# Designing an antibody against a CARD domain-containing protein

The target is a CARD domain-containing protein from Strepsirrhini: MSNKILRKKRNLFIHSVGEGTINALLDDLLEDEVISQEEMYKVKYENSTVMDKARALIDFIIGKGPRASQKFIKHLCEEDPELASKLCLHLGKIGRSQIIFL

The starting antibody Fv, numbered sequentially along each of its heavy and light chains, is: VH: QVQLPESGPRLVKPSETLSLTCSVSGEWVDEYGILWTWIRQHPGKGLEWIGNINFLGRTAYSPSLKTRLTISIDTSKNQFYLRLNSATAADTAVYYCAREVELEDEYGLPYDIIDVWGQGTTVTVSS VL: DIVMTQSPLSLPVTPGEPASISCRSSQSLVDSNGLTFLDWYLQKPGQSPQLLIYLASNRYSGVPDRFSGSGSGTYFTLKISRVEAEDVGVYYCMQSLQVQNTFGQGTKVEIK

Backbone model:
């Protein structure tokens, strides 16, 4: 289940993600109706550091369950392929075979 | 329990498109770490891998079929599809959908197995 | 393409006796982590294939311990220590190293 995958990758995501990727993920998840406008504003404006924003975002998504987590993983793989590779989120032979230098 | 029933026309005329549906139950078709796979078996012969698709929509196709082959996903219906254009008698086979899943060994190293197969559907290409 | 070649293609057996099927790959099935990506499937009459052995030597859940797999690199063996009537069917080796899976031709096991 995708929420279990995110729990395993939580700390590395928090310590590795940039603010640009967080903002892109927030926009994507809002468009998909995975998060509300209020939840997006909480992540953006109630957390002062990039790490605190990352923590709030991934914990929101994990708490929403397997489906929200799946959509988060998909958007992360699309928005930040380098980070997704670092987190080993290109699982499956298609994804692994395309990651030669990371 | 994951089940993968195949459906579609059992008789296809030469030059027409062979179209099959795999209806996925017990799991989401866009689940992480899964390759949704088509495999066929010609009469009296062995198994032939056709192609697959992952949750990002990335596909891989058998080189011998690549120019005629499309595999796609519809998440709203929880289905994935096989389309094989310009069918010939050589495409007569039993067609299986299957789930190839990525797992980790006891040391965390990734590997893949095909752990669920549909029941198979026979497609005959004949005038 | 990795070509998989099985021998024999037909294997008549007597219940209670051992049986052995070999599979050869056109290139090594060992990945950069040292895992061997060779699987064995059984297709019983009228059924879909079912997984028996993965990573050359691991029995899949529910598979009896009379089935064993061995080998690494390019040569592999499936052994049945004491054949039972329910073991009839076609056995396939398959490589899962590449995105494109390829199967051996199959070995038909049947009672003499």
């Amino acid at each position: 289940m995708s929420n279990k995958i995110l729990r395993k990758k939580r700390n590395l995501f928090i310590h590795s993600v940039g603010e640009g990727t967080i903002n892109a993920l927030l926009d994507d998840l809002l468009e998909d109706e995975v998060i509300s406008q209020e939840e997006m504003y909480k992540v953006k404006y109630e957390n002062s550091t990039v790490m605190d924003k990352a923590r709030a975002l991934i914990d929101f998504i994990i708490g929403k369950g397997p489906r929200a987590s799946q959509k988060f993983i998909k958007h992360l793989c699309e928005e930040d392929p380098e980070l997704a590779s670092k987190l080993c989120l290109h699982l499956g032979k298609i994804g692994r075979s395309q990651i030669i230098f990371l | 329990q994951v089940q993968l029933p195949e459906s579609g026309p059992r008789l296809v005329k030469p030059s027409e498109t062979l179209s099959l549906t795999c209806s996925v139950s017990g799991e989401w078709v866009d689940e992480y770490g899964i390759l949704w796979t088509w495999i066929r078996q010609h009469p009296g012969k062995g198994l032939e891998w056709i192609g697959n698709i992952n949750f990002l929509g990335r596909t891989a196709y058998s080189p011998s079929l690549k120019t005629r082959l499309t595999i796609s996903i519809d998440t709203s219906k929880n289905q994935f599809y096989l389309r094989l254009n310009s069918a010939t008698a050589a495409d007569t086979a039993v067609y299986y959908c299957a789930r190839e899943v990525e797992l980790e060994d006891e040391y965390g190293l990734p590997y893949d197995i095909i752990d669920v197969w549909g029941q198979g559907t026979t497609v005959t290409v004949s005038s | 393409d990795i070509v998989m070649t099985q021998s024999p293609l037909s294997l008549p057996v007597t219940p209670g006796e051992p049986a052995s099927i070999s599979c050869r790959s056109s290139q090594s099935l060992v990945d950069s982590n040292g895992l061997t990506f060779l699987d064995w499937y059984l297709q019983k009459p009228g059924q879909s294939p079912q997984l028996l052995i993965y990573l050359a030597s691991n029995r899949y859940s529910g598979v009896p311990d009379r089935f064993s797999g061995s080998g690494s690199g390019t040569y592999f063996t499936l052994k049945i220590s004491r054949v039972e009537a329910e073991d009839v069917g076609v056995y396939y080796c398959m490589q899962s190293l590449q995105v494109q899976n390829t199967f051996g031709q199959g070995t038909k096991v049947e009672i003499k």

All structures and binding effects described here are computed, and none has been measured.

## Heavy Y32L/E100Y

Heavy Y32, in CDR-H1, lies against target I5, I73, L89 and L91 and hydrogen-bonds to the backbone of C88 and L89. Heavy E100, in CDR-H3, forms a salt bridge with target K93. Swapping both is predicted to destabilize the complex greatly. The variant has no reliable modelled placement, so the cause is uncertain, although tyrosine cannot replace glutamate's charge.

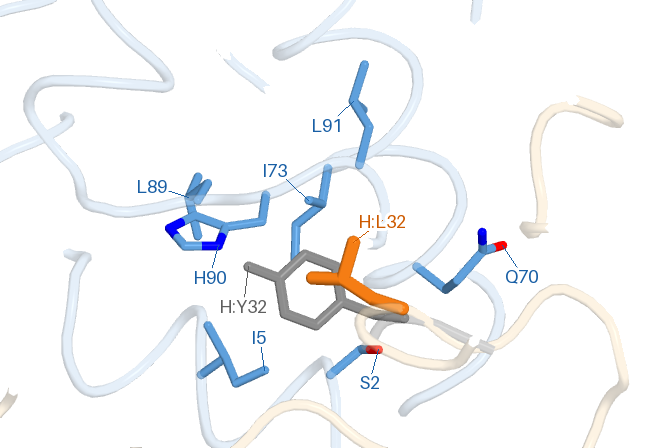
Heavy Y32L is shown with target I5, I73, L89 and L91, the old side chain in gray, the new in orange and target residues in blue. Throughout, dashed lines are the polar contacts of just the one model drawn; the text follows the consensus of the predictions, so the two can differ.

## Heavy W28M

Heavy W28, in CDR-H1, rests against target R67. Methionine here is predicted to weaken binding. Its contacts cannot be established, but a broad aromatic ring may suit arginine better than a flexible chain does.

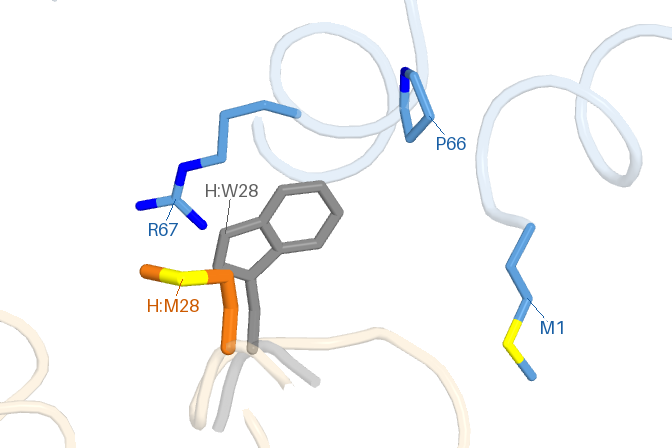
Heavy W28M is shown with target M1, P66 and R67.

## Heavy Y32V/G108E

Heavy Y32 again starts against target I5, I73, L89 and L91, while heavy G108, in CDR-H3, has no lasting target contact. This variant is predicted to bind much more tightly and becomes the parent sequence.

Heavy V32 meets target Q70 and I73, and heavy E108 stays out of contact. Heavy G33 gains a backbone-to-backbone hydrogen bond with target H90, heavy F55 reaches L91, and heavy E102 reaches H90. A smaller side chain may let the loop settle closer, though this pair alone cannot assign the credit.

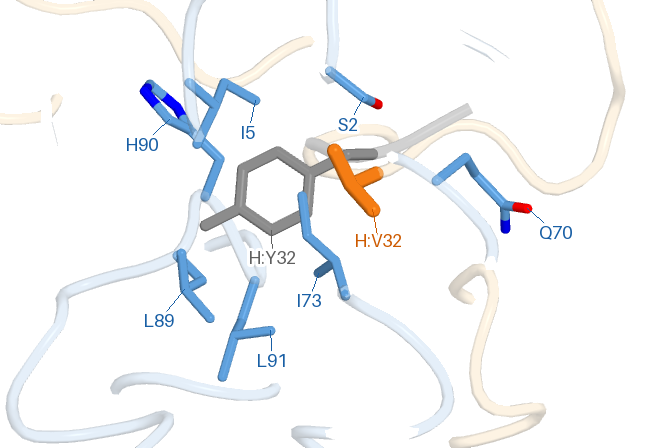
Heavy Y32V is shown with target Q70, I73, H90 and L91.

## Heavy I34V/L35D

In CDR-H1, heavy I34 makes no steady contact, and heavy L35 lies against target K93 and I94. The predicted effect is positive, and both swaps join the parent sequence.

Heavy V34 remains off the target. Heavy D35 still touches I94 and now hydrogen-bonds to the backbone of K93 and I94, while heavy V32 gains contact with target L91. A carboxylate can accept bonds from backbone NH groups, as leucine cannot, which may explain the gain.

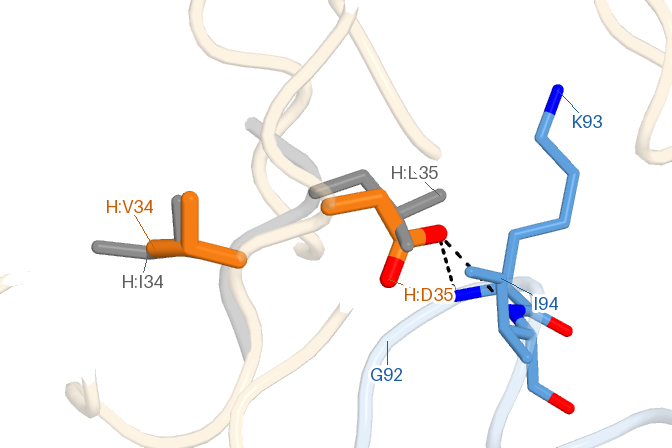
Heavy I34V/L35D is shown with target G92, K93 and I94.

## Heavy G33T/P110D

Heavy G33 bonds to the backbone of target H90, and heavy P110, in CDR-H3, leans on target R96. These swaps are predicted to impair binding severely.

Heavy T33 only grazes target I5 and G92, without the H90 bond. Heavy D110 touches R96 but forms no salt bridge, and heavy E104 loses its bridge to target K8. The close backbone approach may need glycine, or CDR-H3 may need proline's rigidity.

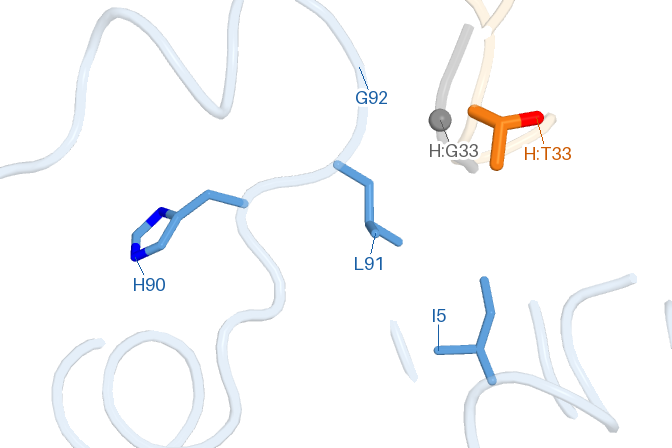
Heavy G33T is shown with target I5, H90, L91 and G92.

## Heavy D35N/R58K

Heavy D35 bonds to the backbone of target K93 and I94, while heavy R58, in CDR-H2, brushes I94, Q98 and L102. Conservative as they look, the swaps are predicted to weaken binding sharply.

Heavy N35 touches I94 without the backbone bonds, and heavy K58 only skims I94. The neutral amide is probably a poorer acceptor than the carboxylate, though the lysine may also contribute.

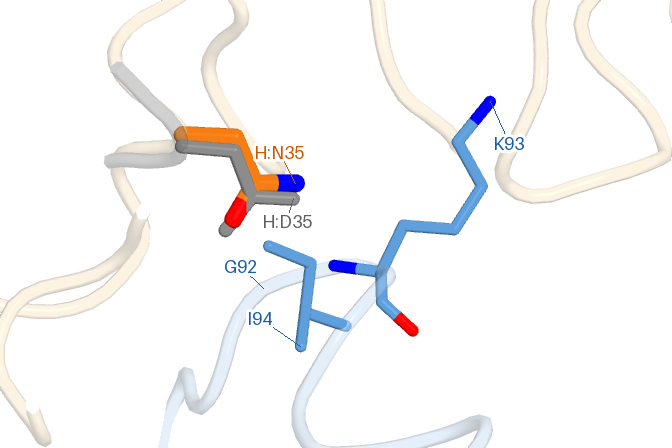
Heavy D35N is shown with target G92, K93 and I94.

## Heavy E100I/P110D

Heavy E100 pairs with target K93, and heavy P110 rests on target R96. The predicted effect is strongly negative.

Heavy I100 hardly reaches K93, heavy D110 merely touches R96, and the bond from heavy G33 to target H90 disappears. Losing the charge partner of K93 is a plausible cost, but it cannot be separated from losing the proline.

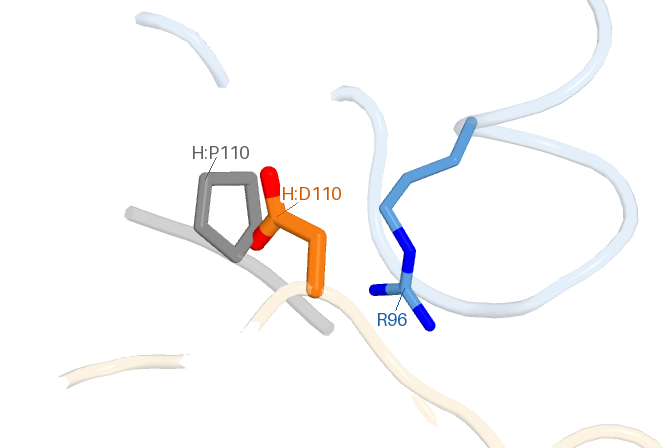
Heavy P110D is shown with target R96.

## Light V99D

Light V99, in CDR-L3, lies against target K93 and I94. Aspartate is predicted to strengthen binding and is carried into the parent sequence.

Light D99 keeps the I94 contact and adds hydrogen bonds to target S97 and Q98. The backbone of heavy T59 also bonds to Q98. This lone swap suggests that aspartate uses polar partners that valine leaves unengaged.

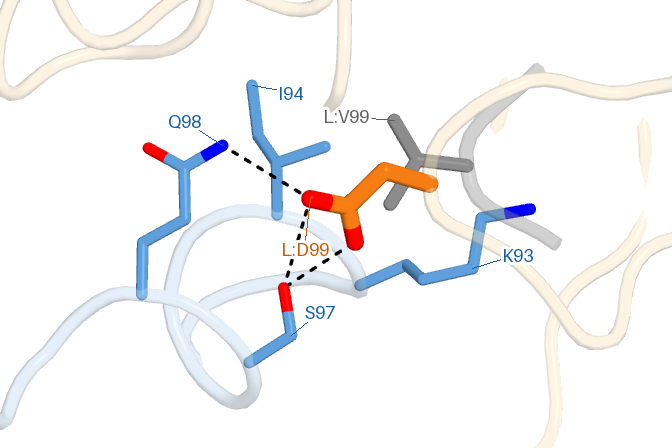
Light V99D is shown with target K93, I94, S97 and Q98.

## Heavy P110Q and light N101W

Heavy P110 contacts target R96, and light N101, in CDR-L3, hydrogen-bonds to target K93. The variant is predicted to bind far more weakly.

Heavy Q110 adds a backbone bond to R96, but light W101 only leans on K93, and heavy E102 loses its bond to the backbone of target G92. A bulky ring may fit poorly among the polar groups around K93, or the loss of proline may loosen CDR-H3.

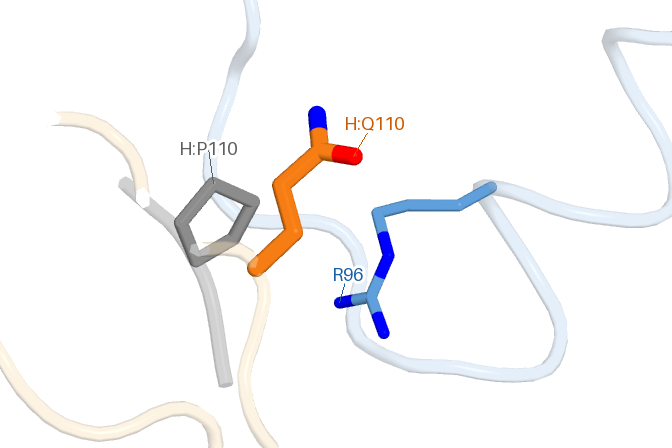
Heavy P110Q is shown with target R96.

## Heavy F55V and light S96E

Heavy F55, in CDR-H2, spans target I73, K74 and L91. Light S96, in CDR-L3, bonds to target K93 through its own backbone. Together the swaps are predicted to destabilize the complex markedly.

Heavy V55 retains only K74, while light E96 keeps the backbone bond and adds no salt bridge. Valine is probably too short to cover the hydrophobic patch, although either swap could be costly.

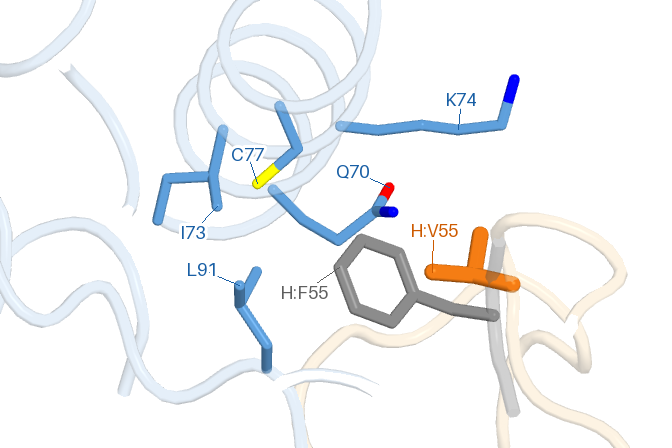
Heavy F55V is shown with target I73, K74 and L91.

## Heavy W28F/F55L

Heavy W28 rests on target R67, and heavy F55 covers target I73, K74 and L91. A large negative effect is predicted.

Heavy F28 still meets R67, but heavy L55, like valine, keeps only K74. The repeated loss of I73 and L91 suggests that this patch needs the reach of the phenyl ring, though the smaller ring at heavy 28 may share the blame.

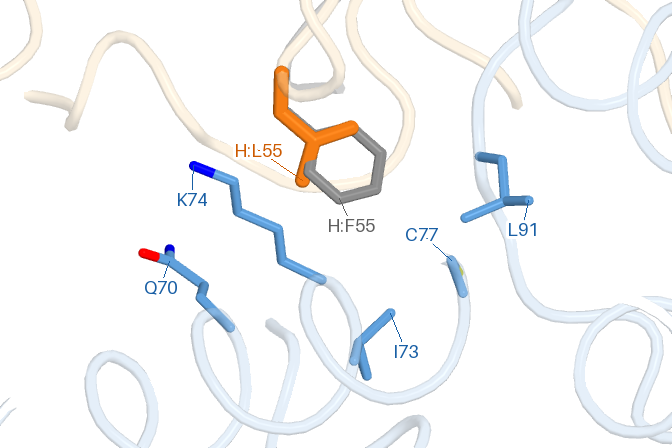
Heavy F55L is shown with target I73, K74 and L91.

## Heavy P110N/D112E

In CDR-H3, heavy P110 touches target R96, while heavy D112 forms a salt bridge with R96 and lies against K93. This pair is predicted to impair binding heavily.

Heavy N110 still touches R96. Heavy E112 contacts target G92 and bonds to the K93 backbone, giving up the salt bridge. The extra methylene may misplace the charge, and the proline is again missing.

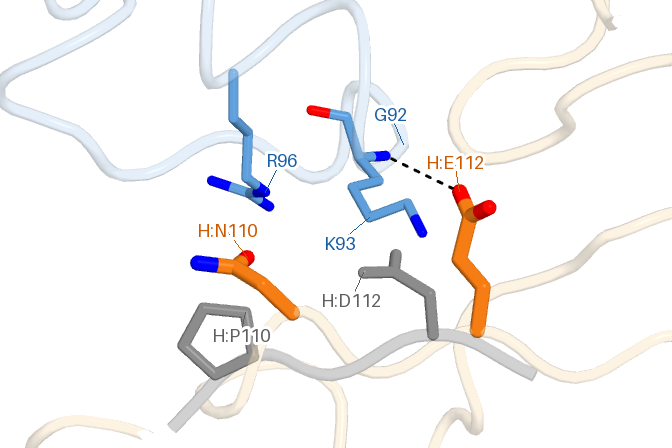
Heavy P110N/D112E is shown with target G92, K93 and R96.

## Light S96A

Light S96 offers a backbone hydrogen bond to target K93. Removing just its hydroxyl is predicted to weaken binding greatly.

Light A96 keeps that bond, so its own contacts do not explain the result. However, heavy E100 loses its salt bridge with K93, and heavy E102 its bond to target G92. Serine may help organize the surrounding site.

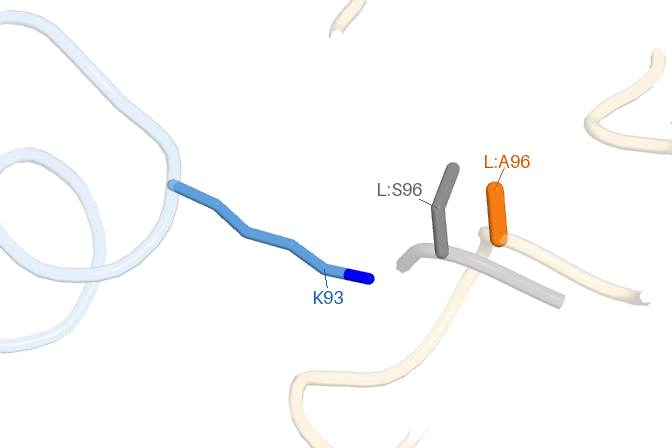
Light S96A is shown with target K93.

## Heavy R58Y and light N101R

Heavy R58 now lies against target L102, and light N101 hydrogen-bonds to target K93. With both replaced, the antibody is predicted to bind much more weakly.

Heavy Y58 meets target I94 and Q98 instead. Light R101 touches K93 without a hydrogen bond, and K93 also loses its bonds to heavy E100 and light Q98. A large cation beside this lysine likely disrupts its site, though the tyrosine's share is unknown.

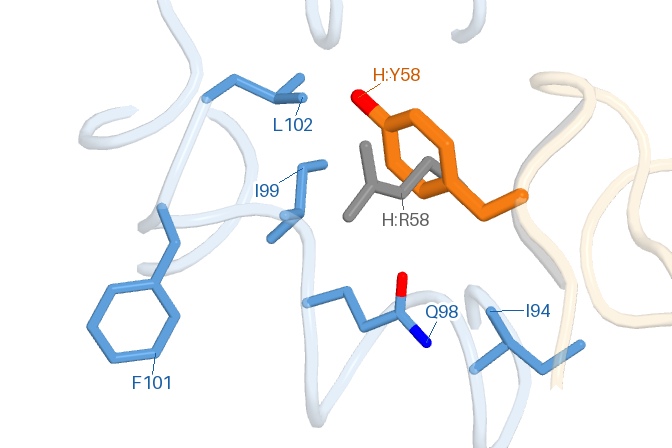
Heavy R58Y is shown with target I94, Q98 and L102.

## Heavy V32Y

Heavy V32 sits against target Q70, I73 and L91. Restoring the original tyrosine is predicted to destabilize the complex substantially.

Heavy Y32 reaches target S2, I5, I73 and H90, while heavy F55 loses I73 and light D99 loses I94. This reversal isolates the position and shows a predicted preference for valine, perhaps because the ring displaces neighboring contacts. The earlier leucine variant also lacked heavy E100, so it cannot tell us whether other aliphatic residues would serve.

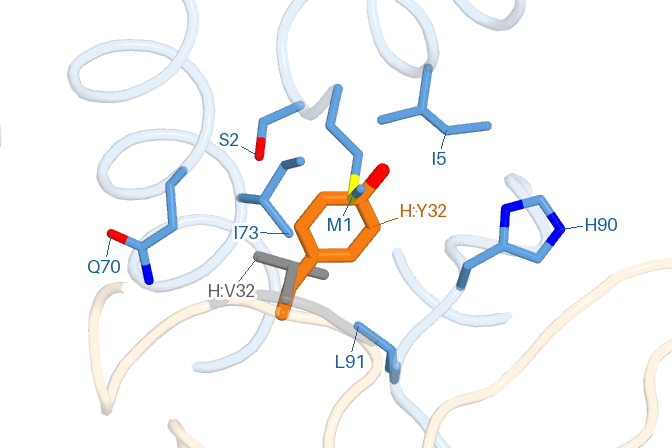
Heavy V32Y is shown with target S2, I5, I73, H90 and L91.

## Heavy D35V/N54D

Heavy D35 bonds to the backbone of target K93 and I94, and heavy N54, in CDR-H2, touches I94. The swaps are predicted to impair binding considerably.

Both new residues touch I94, but heavy V35 cannot make the side-chain hydrogen bonds, and heavy G33 loses its bond to target H90. This fits a need for aspartate at heavy 35, although a new charge beside hydrophobic I94 may also hurt.

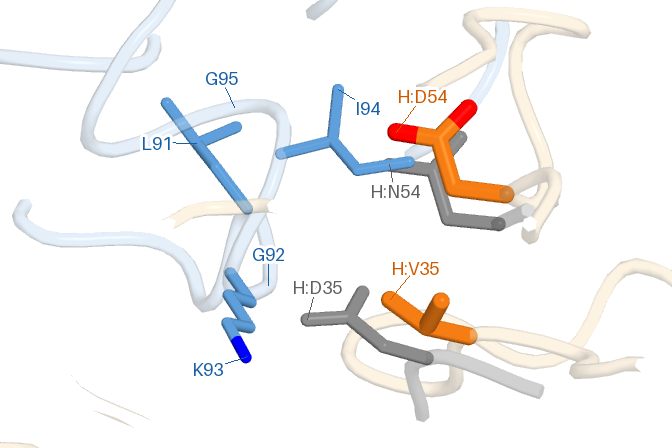
Heavy D35V/N54D is shown with target G92, K93 and I94.

## The final design and what the target wants

The best design carries heavy Y32V/I34V/L35D/G108E and light V99D. It has a confidently modelled interface and is predicted to bind much more tightly than the starting antibody.

Its sequence is: VH: QVQLPESGPRLVKPSETLSLTCSVSGEWVDEVGVDWTWIRQHPGKGLEWIGNINFLGRTAYSPSLKTRLTISIDTSKNQFYLRLNSATAADTAVYYCAREVELEDEYELPYDIIDVWGQGTTVTVSS VL: DIVMTQSPLSLPVTPGEPASISCRSSQSLVDSNGLTFLDWYLQKPGQSPQLLIYLASNRYSGVPDRFSGSGSGTYFTLKISRVEAEDVGVYYCMQSLQDQNTFGQGTKVEIK

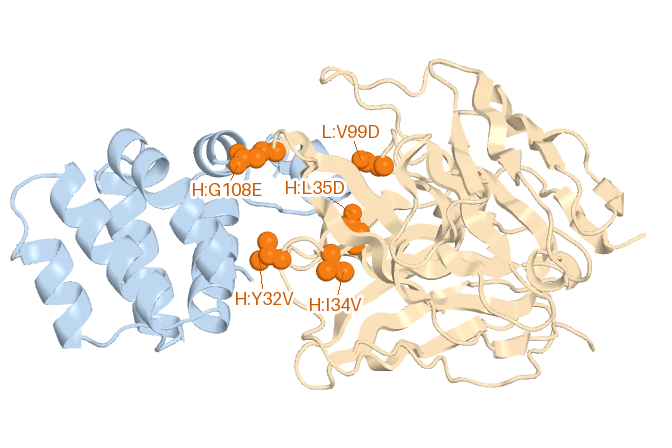
The whole final complex is shown with the target in pale blue, the binder in pale orange and side chains that differ from the start as orange spheres.

The predictions favor acidic and small polar side chains along the target stretch from H90 to Q98. Heavy D35 binds the backbone of K93 and I94, heavy E100 and light N101 engage K93, heavy E102 and D112 pair with R96, and light D99 bonds to S97 and Q98. Light S96 seems to support this network indirectly.

Around target I73 and L91, the predictions favor compact valine at heavy 32 and aromatic phenylalanine at heavy 55, with glycine at heavy 33 approaching the H90 backbone. Tryptophan at heavy 28 suits target R67, and proline at heavy 110 suits R96.

The predictions argue against tyrosine at heavy 32, smaller side chains at heavy 55, neutralizing heavy D35 or E100, and bulky or positive residues beside target K93. Much of this advice rests on paired swaps, so the firmest lessons come from the single ones at heavy 28 and 32 and light 96 and 99.